# A helical minibinder against a clostridial redox disulfide domain

The starting design was an 85-residue minibinder that laid two helices across a largely helical target, the hybrid cluster protein-associated redox disulfide domain from Clostridia. Every structure and binding outcome here came from computation rather than experiment.

Target sequence: MIDQYTTLSDIMCENPVAANILMSYGVPTYAITENQFSTLSEVATKYGIDINSVVNQINSGLTSLY

Starting design: SQERKAAIRAYLASQDEFKDFLEEVLDSPDVESLRVGIKVLAGHIGFMEDLASREGDEQLRGELERVIAMAKALKAKYEERLRQA

In silico complex, binder last:
């Protein structure tokens, strides 16, 4: 489980679909790496993303692949 | 199901895009980015190998195996670059 205070690098290490989810919210691929030590909250603010929506998607994101 | 296969294909497309960018990191790498990248790639490989082991659709399994092979090659490049740092 991750939250708004988790860094992108920790999210990416813990969740194999997190990059896909972030890109689907409009985060460019390069920004995932450039902001890897930023919190999800900071990235969500930068890209105009609803923080609660993206937290929920990352925490539930693997089920559709199974 | 059709939705699950579409989701896997979308995931693989984003993996190709993400891997291309991780290749570019090797032009100006720092140690922490290399370490994070290795952990991320290892997790992606394990997940994709698990999906491939469950997948009965021959074409989709081949698509997974292609991306797995590319991810392994990239991880090896990251590991080599880290040894040089």
């Amino acid at each position: 489980m991750i939250d708004q205070y988790t860094t992108l690098s920790d999210i990416m290490c813990e969740n194999p679909v997190a990059a896909n989810i972030l890109m689907s919210y409009g985060v460019p691929t390069y920004a995932i790496t450039e902001n890897q030590f930023s919190t999800l909250s900071e990235v969500a603010t930068k890209y105009g993303i609803d923080i609660n929506s993206v937290v929920n998607q990352i925490n539930s994101g693997l089920t559709s692949l199974y | 199901s059709q939705e699950r296969k579409a989701a896997i294909r979308a995931y693989l497309a984003s993996q190709d895009e993400f891997k291309d960018f991780l290749e570019e990191v090797l032009d100006s790498p720092d140690v922490e980015s290399l370490r994070v990248g290795i952990k991320v790639l290892a997790g992606h490989i394990g997940f994709m190998e698990d999906l491939a082991s469950r997948e009965g659709d021959e074409q989709l399994r081949g698509e997974l195996e292609r991306v797995i092979a590319m991810a392994k090659a990239l991880k090896a490049k990251y590991e080599e670059r880290l040894r040089q740092a």

The binder's first helix ran from target Leu65 and Tyr66, past target Asn20, to target Thr29, Tyr30 and Thr33. Its second helix returned from target Gln36 and Phe37, crossed target Met12, Cys13 and Pro16, and reached target Tyr66. Each candidate was made from the best design so far and compared with it. Residues belong to the binder unless marked as the target's.

## The patch around target Pro16 and Leu65, and its neighbours

The modelled complex suggested that changing phenylalanine 47 to leucine loosened binding. From the second helix, Phe47 had rested against target Pro16, Val17, Leu62, Leu65 and Tyr66. The smaller leucine no longer reached target Val17, and Tyr11 lost its hydrogen bond to the backbone of target Pro16. New contacts by Ala7 and Asp50 apparently did not compensate.

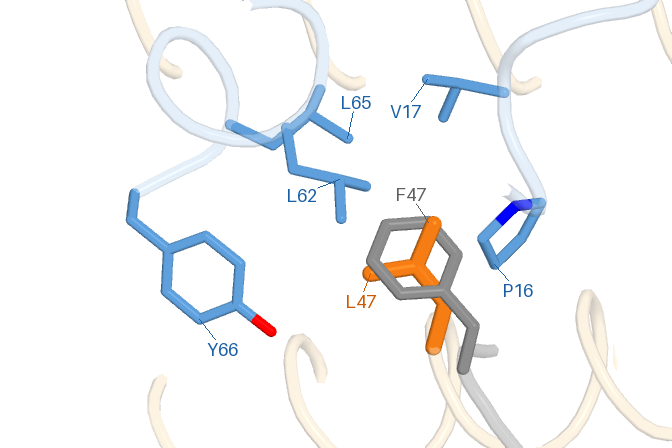
Phenylalanine 47 (gray) to leucine (orange), with target Pro16, Val17, Leu62, Leu65 and Tyr66 in blue. Each close-up shows one of several predicted models, with close polar atoms joined by dashes; the text counts only contacts that most of the models share.

The candidate combining arginine 4 to asparagine, phenylalanine 18 to isoleucine and serine 33 to proline behaved as a far poorer binder in prediction. Arg4 had touched target Leu65 and Tyr66, Phe18 had met target Ile32, and Ser33 had hydrogen-bonded to target Gln36. No reliable complex emerged. Proline may have disturbed the second helix, but its effect was not isolated.

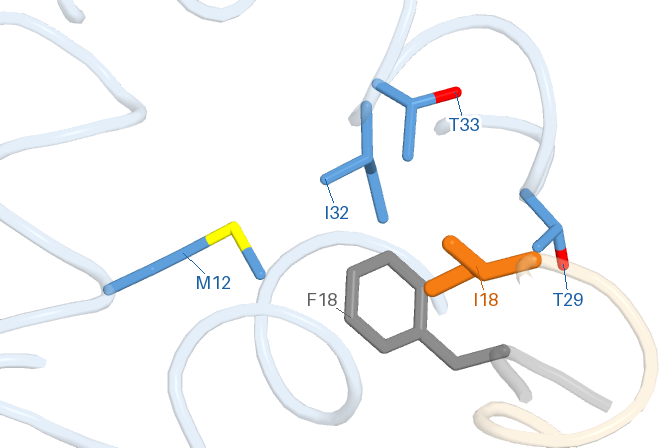
Phenylalanine 18 to isoleucine, with target Met12, Thr29, Ile32 and Thr33.

After phenylalanine 21 to histidine, glycine 46 to alanine and phenylalanine 47 to leucine, predicted affinity seemed about the same. His21 added a hydrogen bond to target Thr33, Ala46 made no lasting contact, and Leu47 gave up target Val17 and Leu65. A gain and a loss may have cancelled.

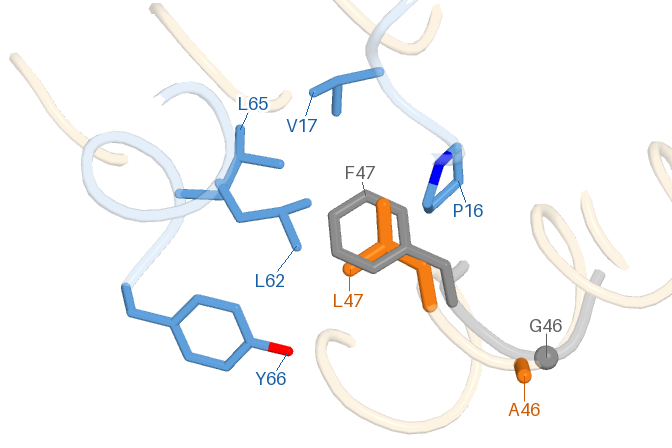
Phenylalanine 47 to leucine and glycine 46 to alanine, with target Pro16, Leu62 and Tyr66.

Under the replacement of phenylalanine 47 with methionine, computed binding was far worse. The binder could not be placed with confidence, so no new contacts were available to explain it. A flexible chain may have filled this hydrophobic patch less well than either a ring or a branched leucine.

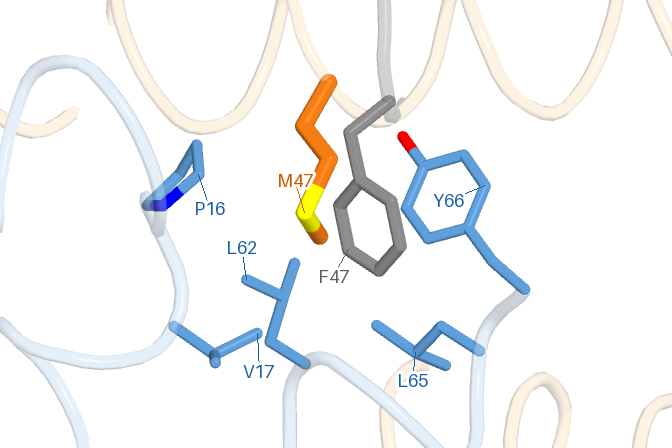
Phenylalanine 47 to methionine, with target Pro16, Val17, Leu62, Leu65 and Tyr66.

For isoleucine 8 to glutamate, predicted binding fell sharply. Ile8, on the first helix, had leaned on target Leu65, and the candidate had no trustworthy bound arrangement. Putting a carboxylate against a leucine probably cost hydration without supplying a polar partner.

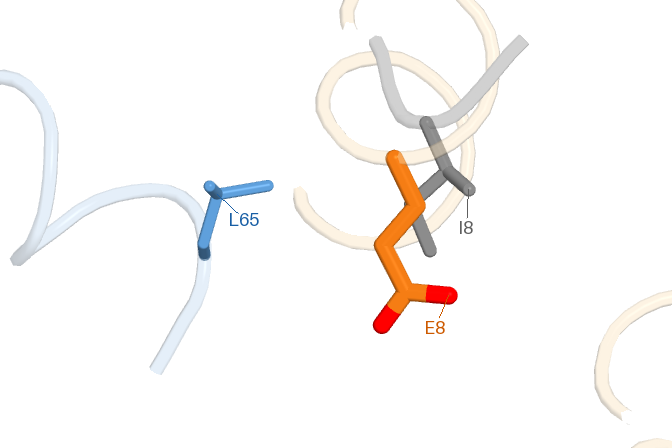
Isoleucine 8 to glutamate, with target Leu65.

With valine 40 to methionine, the binder was expected to grip far less well. Val40 had sat against target Met12 and Cys13, midway along the second helix's contact face. The longer side chain may not have fitted, although the model was too uncertain to show this.

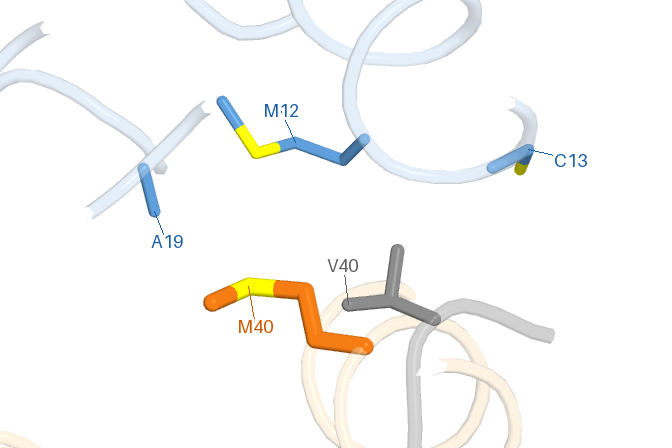
Valine 40 to methionine, with target Met12, Cys13 and Ala19.

## The two ends, at target Thr33 and Tyr66

Modelling suggested that phenylalanine 21 to leucine, serine 33 to aspartate and arginine 54 to methionine together weakened binding. Asp33 still bonded to target Gln36 and Met54 still met target Tyr66, but Leu21 lost target Tyr30. Ile8, Ser14 and Val36 also lost packing, which perhaps outweighed new hydrogen bonds from Arg4 to the target backbone. The starting design remained the best design so far.

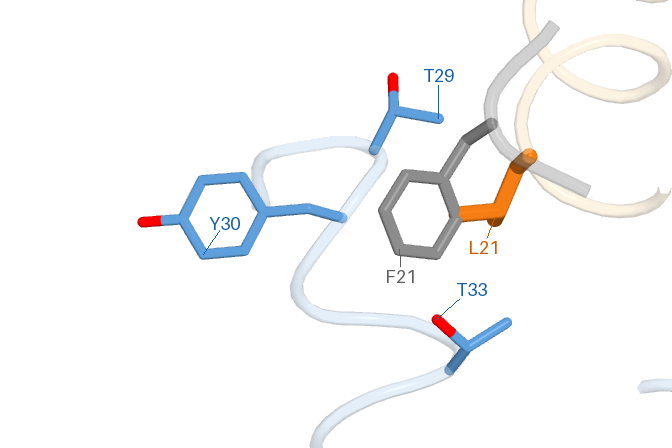
Phenylalanine 21 to leucine, with target Thr29, Tyr30 and Thr33.

The candidate carrying only phenylalanine 21 to histidine behaved as a greatly improved binder in the model. On the first helix, His21 preserved the ring's packing against target Thr29, Tyr30 and Thr33 and added a hydrogen bond to the last of these. A polar ring seemed to suit this hydroxyl-bearing surface, even though Ile8 drew away from target Leu65. This became the best design so far.

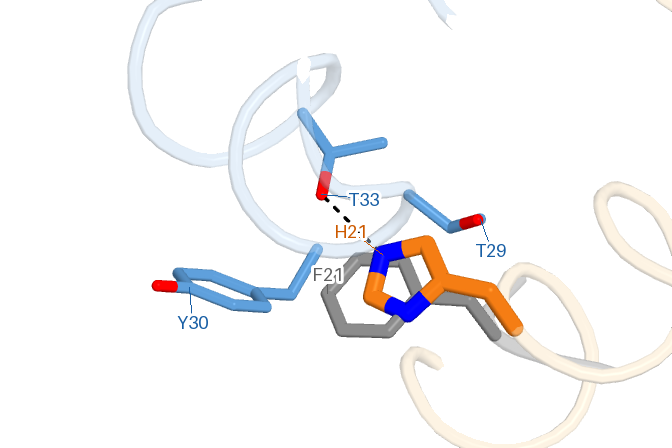
Phenylalanine 21 to histidine, with target Thr29, Tyr30 and Thr33.

After glutamine 15 to serine, glutamate 32 to arginine and phenylalanine 47 to leucine, computed affinity appeared essentially unchanged. Ser15 kept the hydrogen bond that Gln15 had made to target Asn20, and Arg32 stayed against target Phe37. Leu47 lost target Val17 and Leu65, possibly offset by contacts gained at Ala7, Ile8 and Ser14. The candidate was set aside.

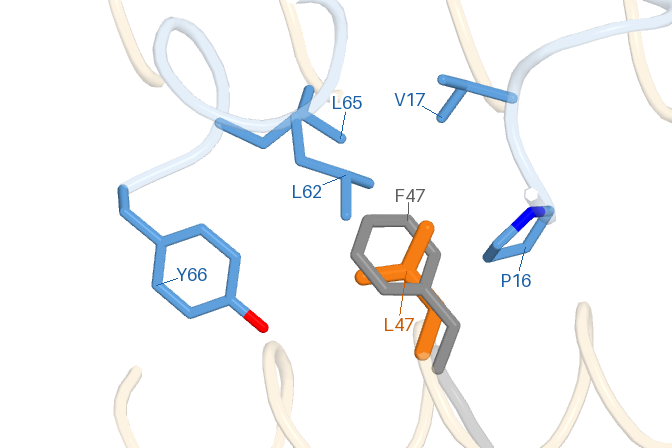
Phenylalanine 47 to leucine, with target Pro16, Val17, Leu62, Leu65 and Tyr66.

Under proline 29 to phenylalanine, predicted binding was better. Pro29, in the loop between the helices, had made no stable contact, whereas the phenyl ring reached target Thr33. Glu17 also gained packing against target Met23 and Thr29. The larger side chain probably extended the buried surface at this edge, and Phe29 was carried forward with His21.

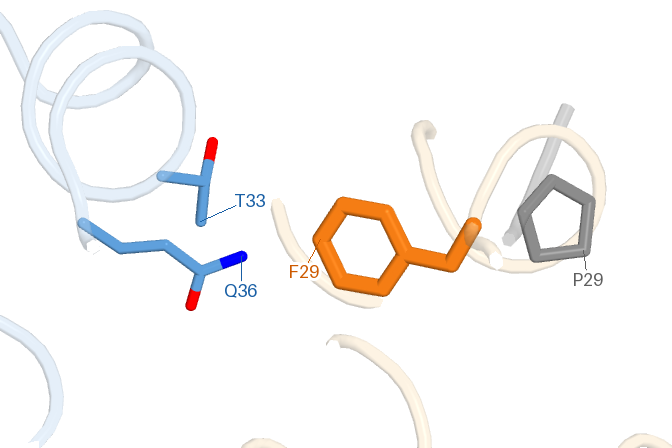
Proline 29 to phenylalanine, with target Thr33 and Gln36.

For lysine 19 to tyrosine, glutamate 32 to arginine and phenylalanine 47 to leucine together, modelled binding went up. Tyr19 had no steady partner on the target, Arg32 remained on target Phe37, and Leu47 retained target Pro16, Leu62 and Tyr66. Ser14 gained a hydrogen bond to target Asn20 as Tyr11 and Gln15 lost theirs, and Asp50 settled against target Tyr66. These exchanges did not clearly explain the gain, and no single replacement could be credited. All three entered the best design so far.

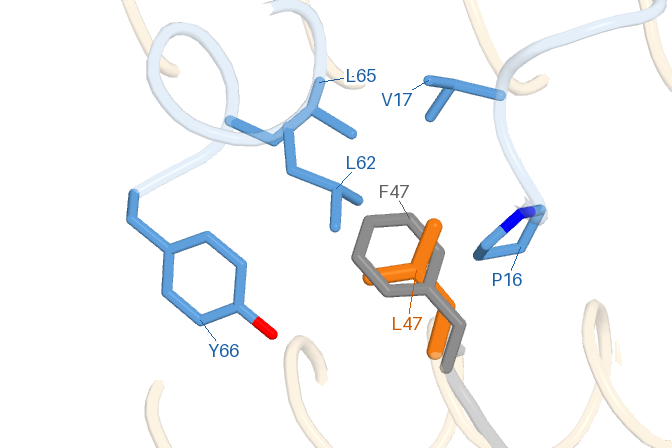
Phenylalanine 47 to leucine, with target Pro16, Val17, Leu62, Leu65 and Tyr66.

## The surface from target Phe37 across to Pro16

With valine 36 to leucine, the binder was predicted to hold on about equally well. Leu36, on the second helix, touched target Ser9 and Phe37 just as valine had, and Phe18 picked up target Met12. The site seemed to accept extra bulk without rewarding it, and Val36 stayed.

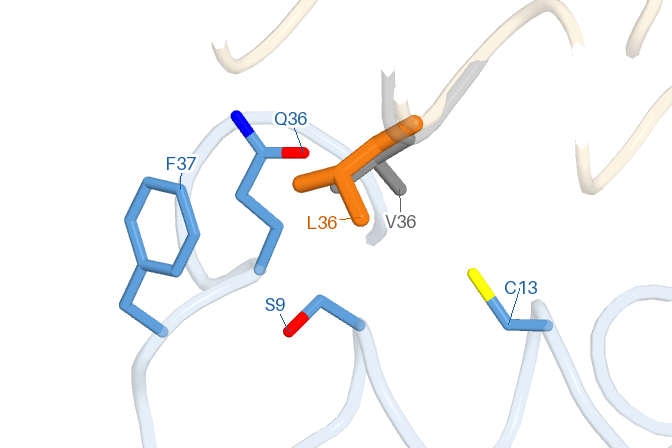
Valine 36 to leucine, with target Ser9, Cys13, Gln36 and Phe37.

The modelled complex indicated that isoleucine 8 to phenylalanine, histidine 21 to serine and serine 33 to tyrosine loosened binding greatly. Phe8 only grazed target Leu65. Ser21 reached target Thr29 alone, giving up the hydrogen bond to target Thr33, and Tyr33 lay against target Gln36 without bonding to it. Losses at both ends of the interface probably added up.

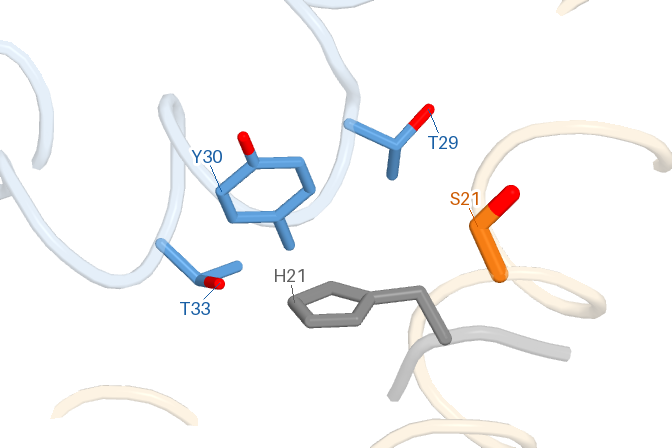
Histidine 21 to serine, with target Thr29, Tyr30 and Thr33.

The candidate with histidine 44 to glutamine, glycine 46 to alanine and serine 53 to alanine behaved in prediction much like the best design so far. Gln44 maintained the contact with target Pro16, and neither alanine engaged the target steadily. Alanine generally favours helices, but no net benefit appeared, and the replacements were not kept.

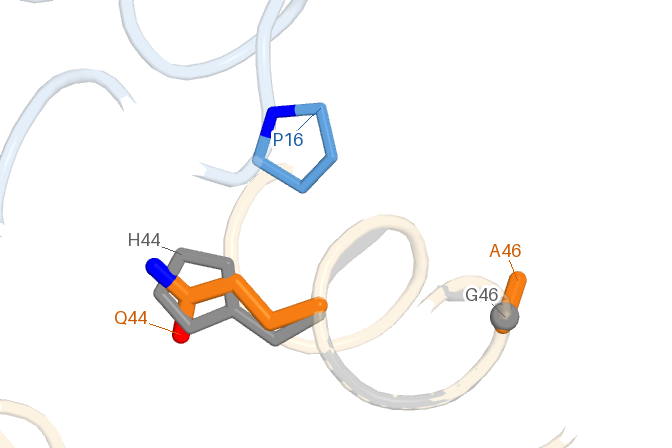
Histidine 44 to glutamine and glycine 46 to alanine, with target Pro16.

After glutamate 17 to aspartate, histidine 21 to phenylalanine and phenylalanine 29 to leucine, expected affinity appeared lower. The shorter Asp17 lost target Met23 and the hydrogen bond to target Thr29. Phe21 packed as before but could not bond to target Thr33, which Leu29 scarcely reached. Each replacement thinned the contacts along this stretch, so any could have contributed.

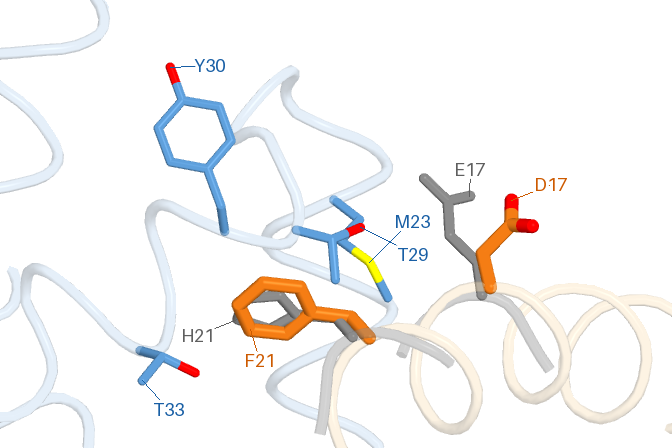
Histidine 21 to phenylalanine and glutamate 17 to aspartate, with target Met23, Thr29, Tyr30 and Thr33.

With arginine 32 to glutamate, serine 33 to threonine and lysine 39 to leucine, the computed grip was far worse. The replaced residues, all on the second helix, had met target Phe37, Gln36 and Cys13 respectively, and no dependable complex was obtained without them. Earlier designs had tolerated Glu32, which cast suspicion on Thr33, Leu39 or the combination.

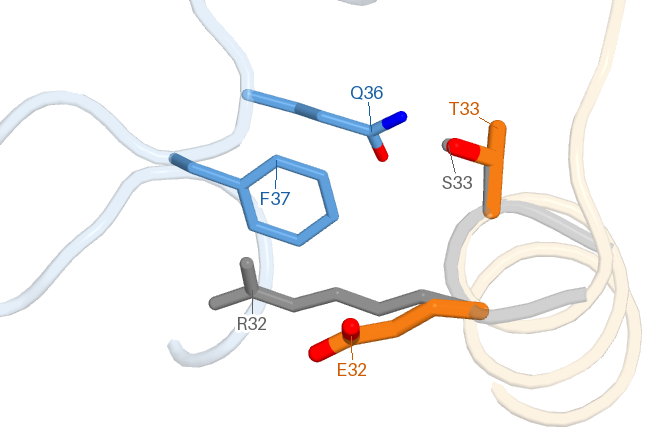
Serine 33 to threonine and arginine 32 to glutamate, laid onto the earlier design's pose, with target Gln36 and Phe37.

## The whole interface

The best design overall carried Tyr19, His21, Phe29, Arg32 and Leu47. Its interface was modelled confidently, and it was predicted to bind far better than the start.

Final design: SQERKAAIRAYLASQDEFYDHLEEVLDSFDVRSLRVGIKVLAGHIGLMEDLASREGDEQLRGELERVIAMAKALKAKYEERLRQA

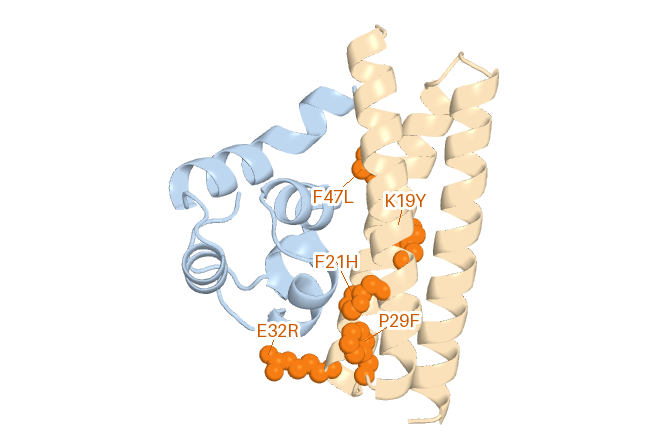
The final complex, with the target pale blue, the binder pale orange and side chains that differ from the start as orange spheres.

The predictions most clearly favoured rings around target Thr33: histidine at position 21, which both packed and hydrogen-bonded, and phenylalanine reaching in from loop position 29. Each helped as a single replacement. The favoured design also kept Glu17 bonded to target Thr29 and Ser33 to target Gln36, although those positions were varied only in combinations.

Across the nonpolar surface, the predictions favoured a compact valine at position 40 against target Met12 and Cys13, and an aliphatic side chain at position 8 beside target Leu65. Position 47 took phenylalanine or leucine against target Pro16, Leu62 and Tyr66, but leucine was unfavourable alone and acceptable only alongside other replacements. Positions 36 and 44 tolerated modest changes.

The clearest things to avoid were glutamate at position 8 and methionine at 40 or 47. Candidates that removed the ring at 21 or replaced Ser33 also consistently fared worse in prediction. Hydrophobicity alone seemed insufficient: the models favoured side chains that fitted each patch and offered hydrogen bonds where the target could accept or donate them.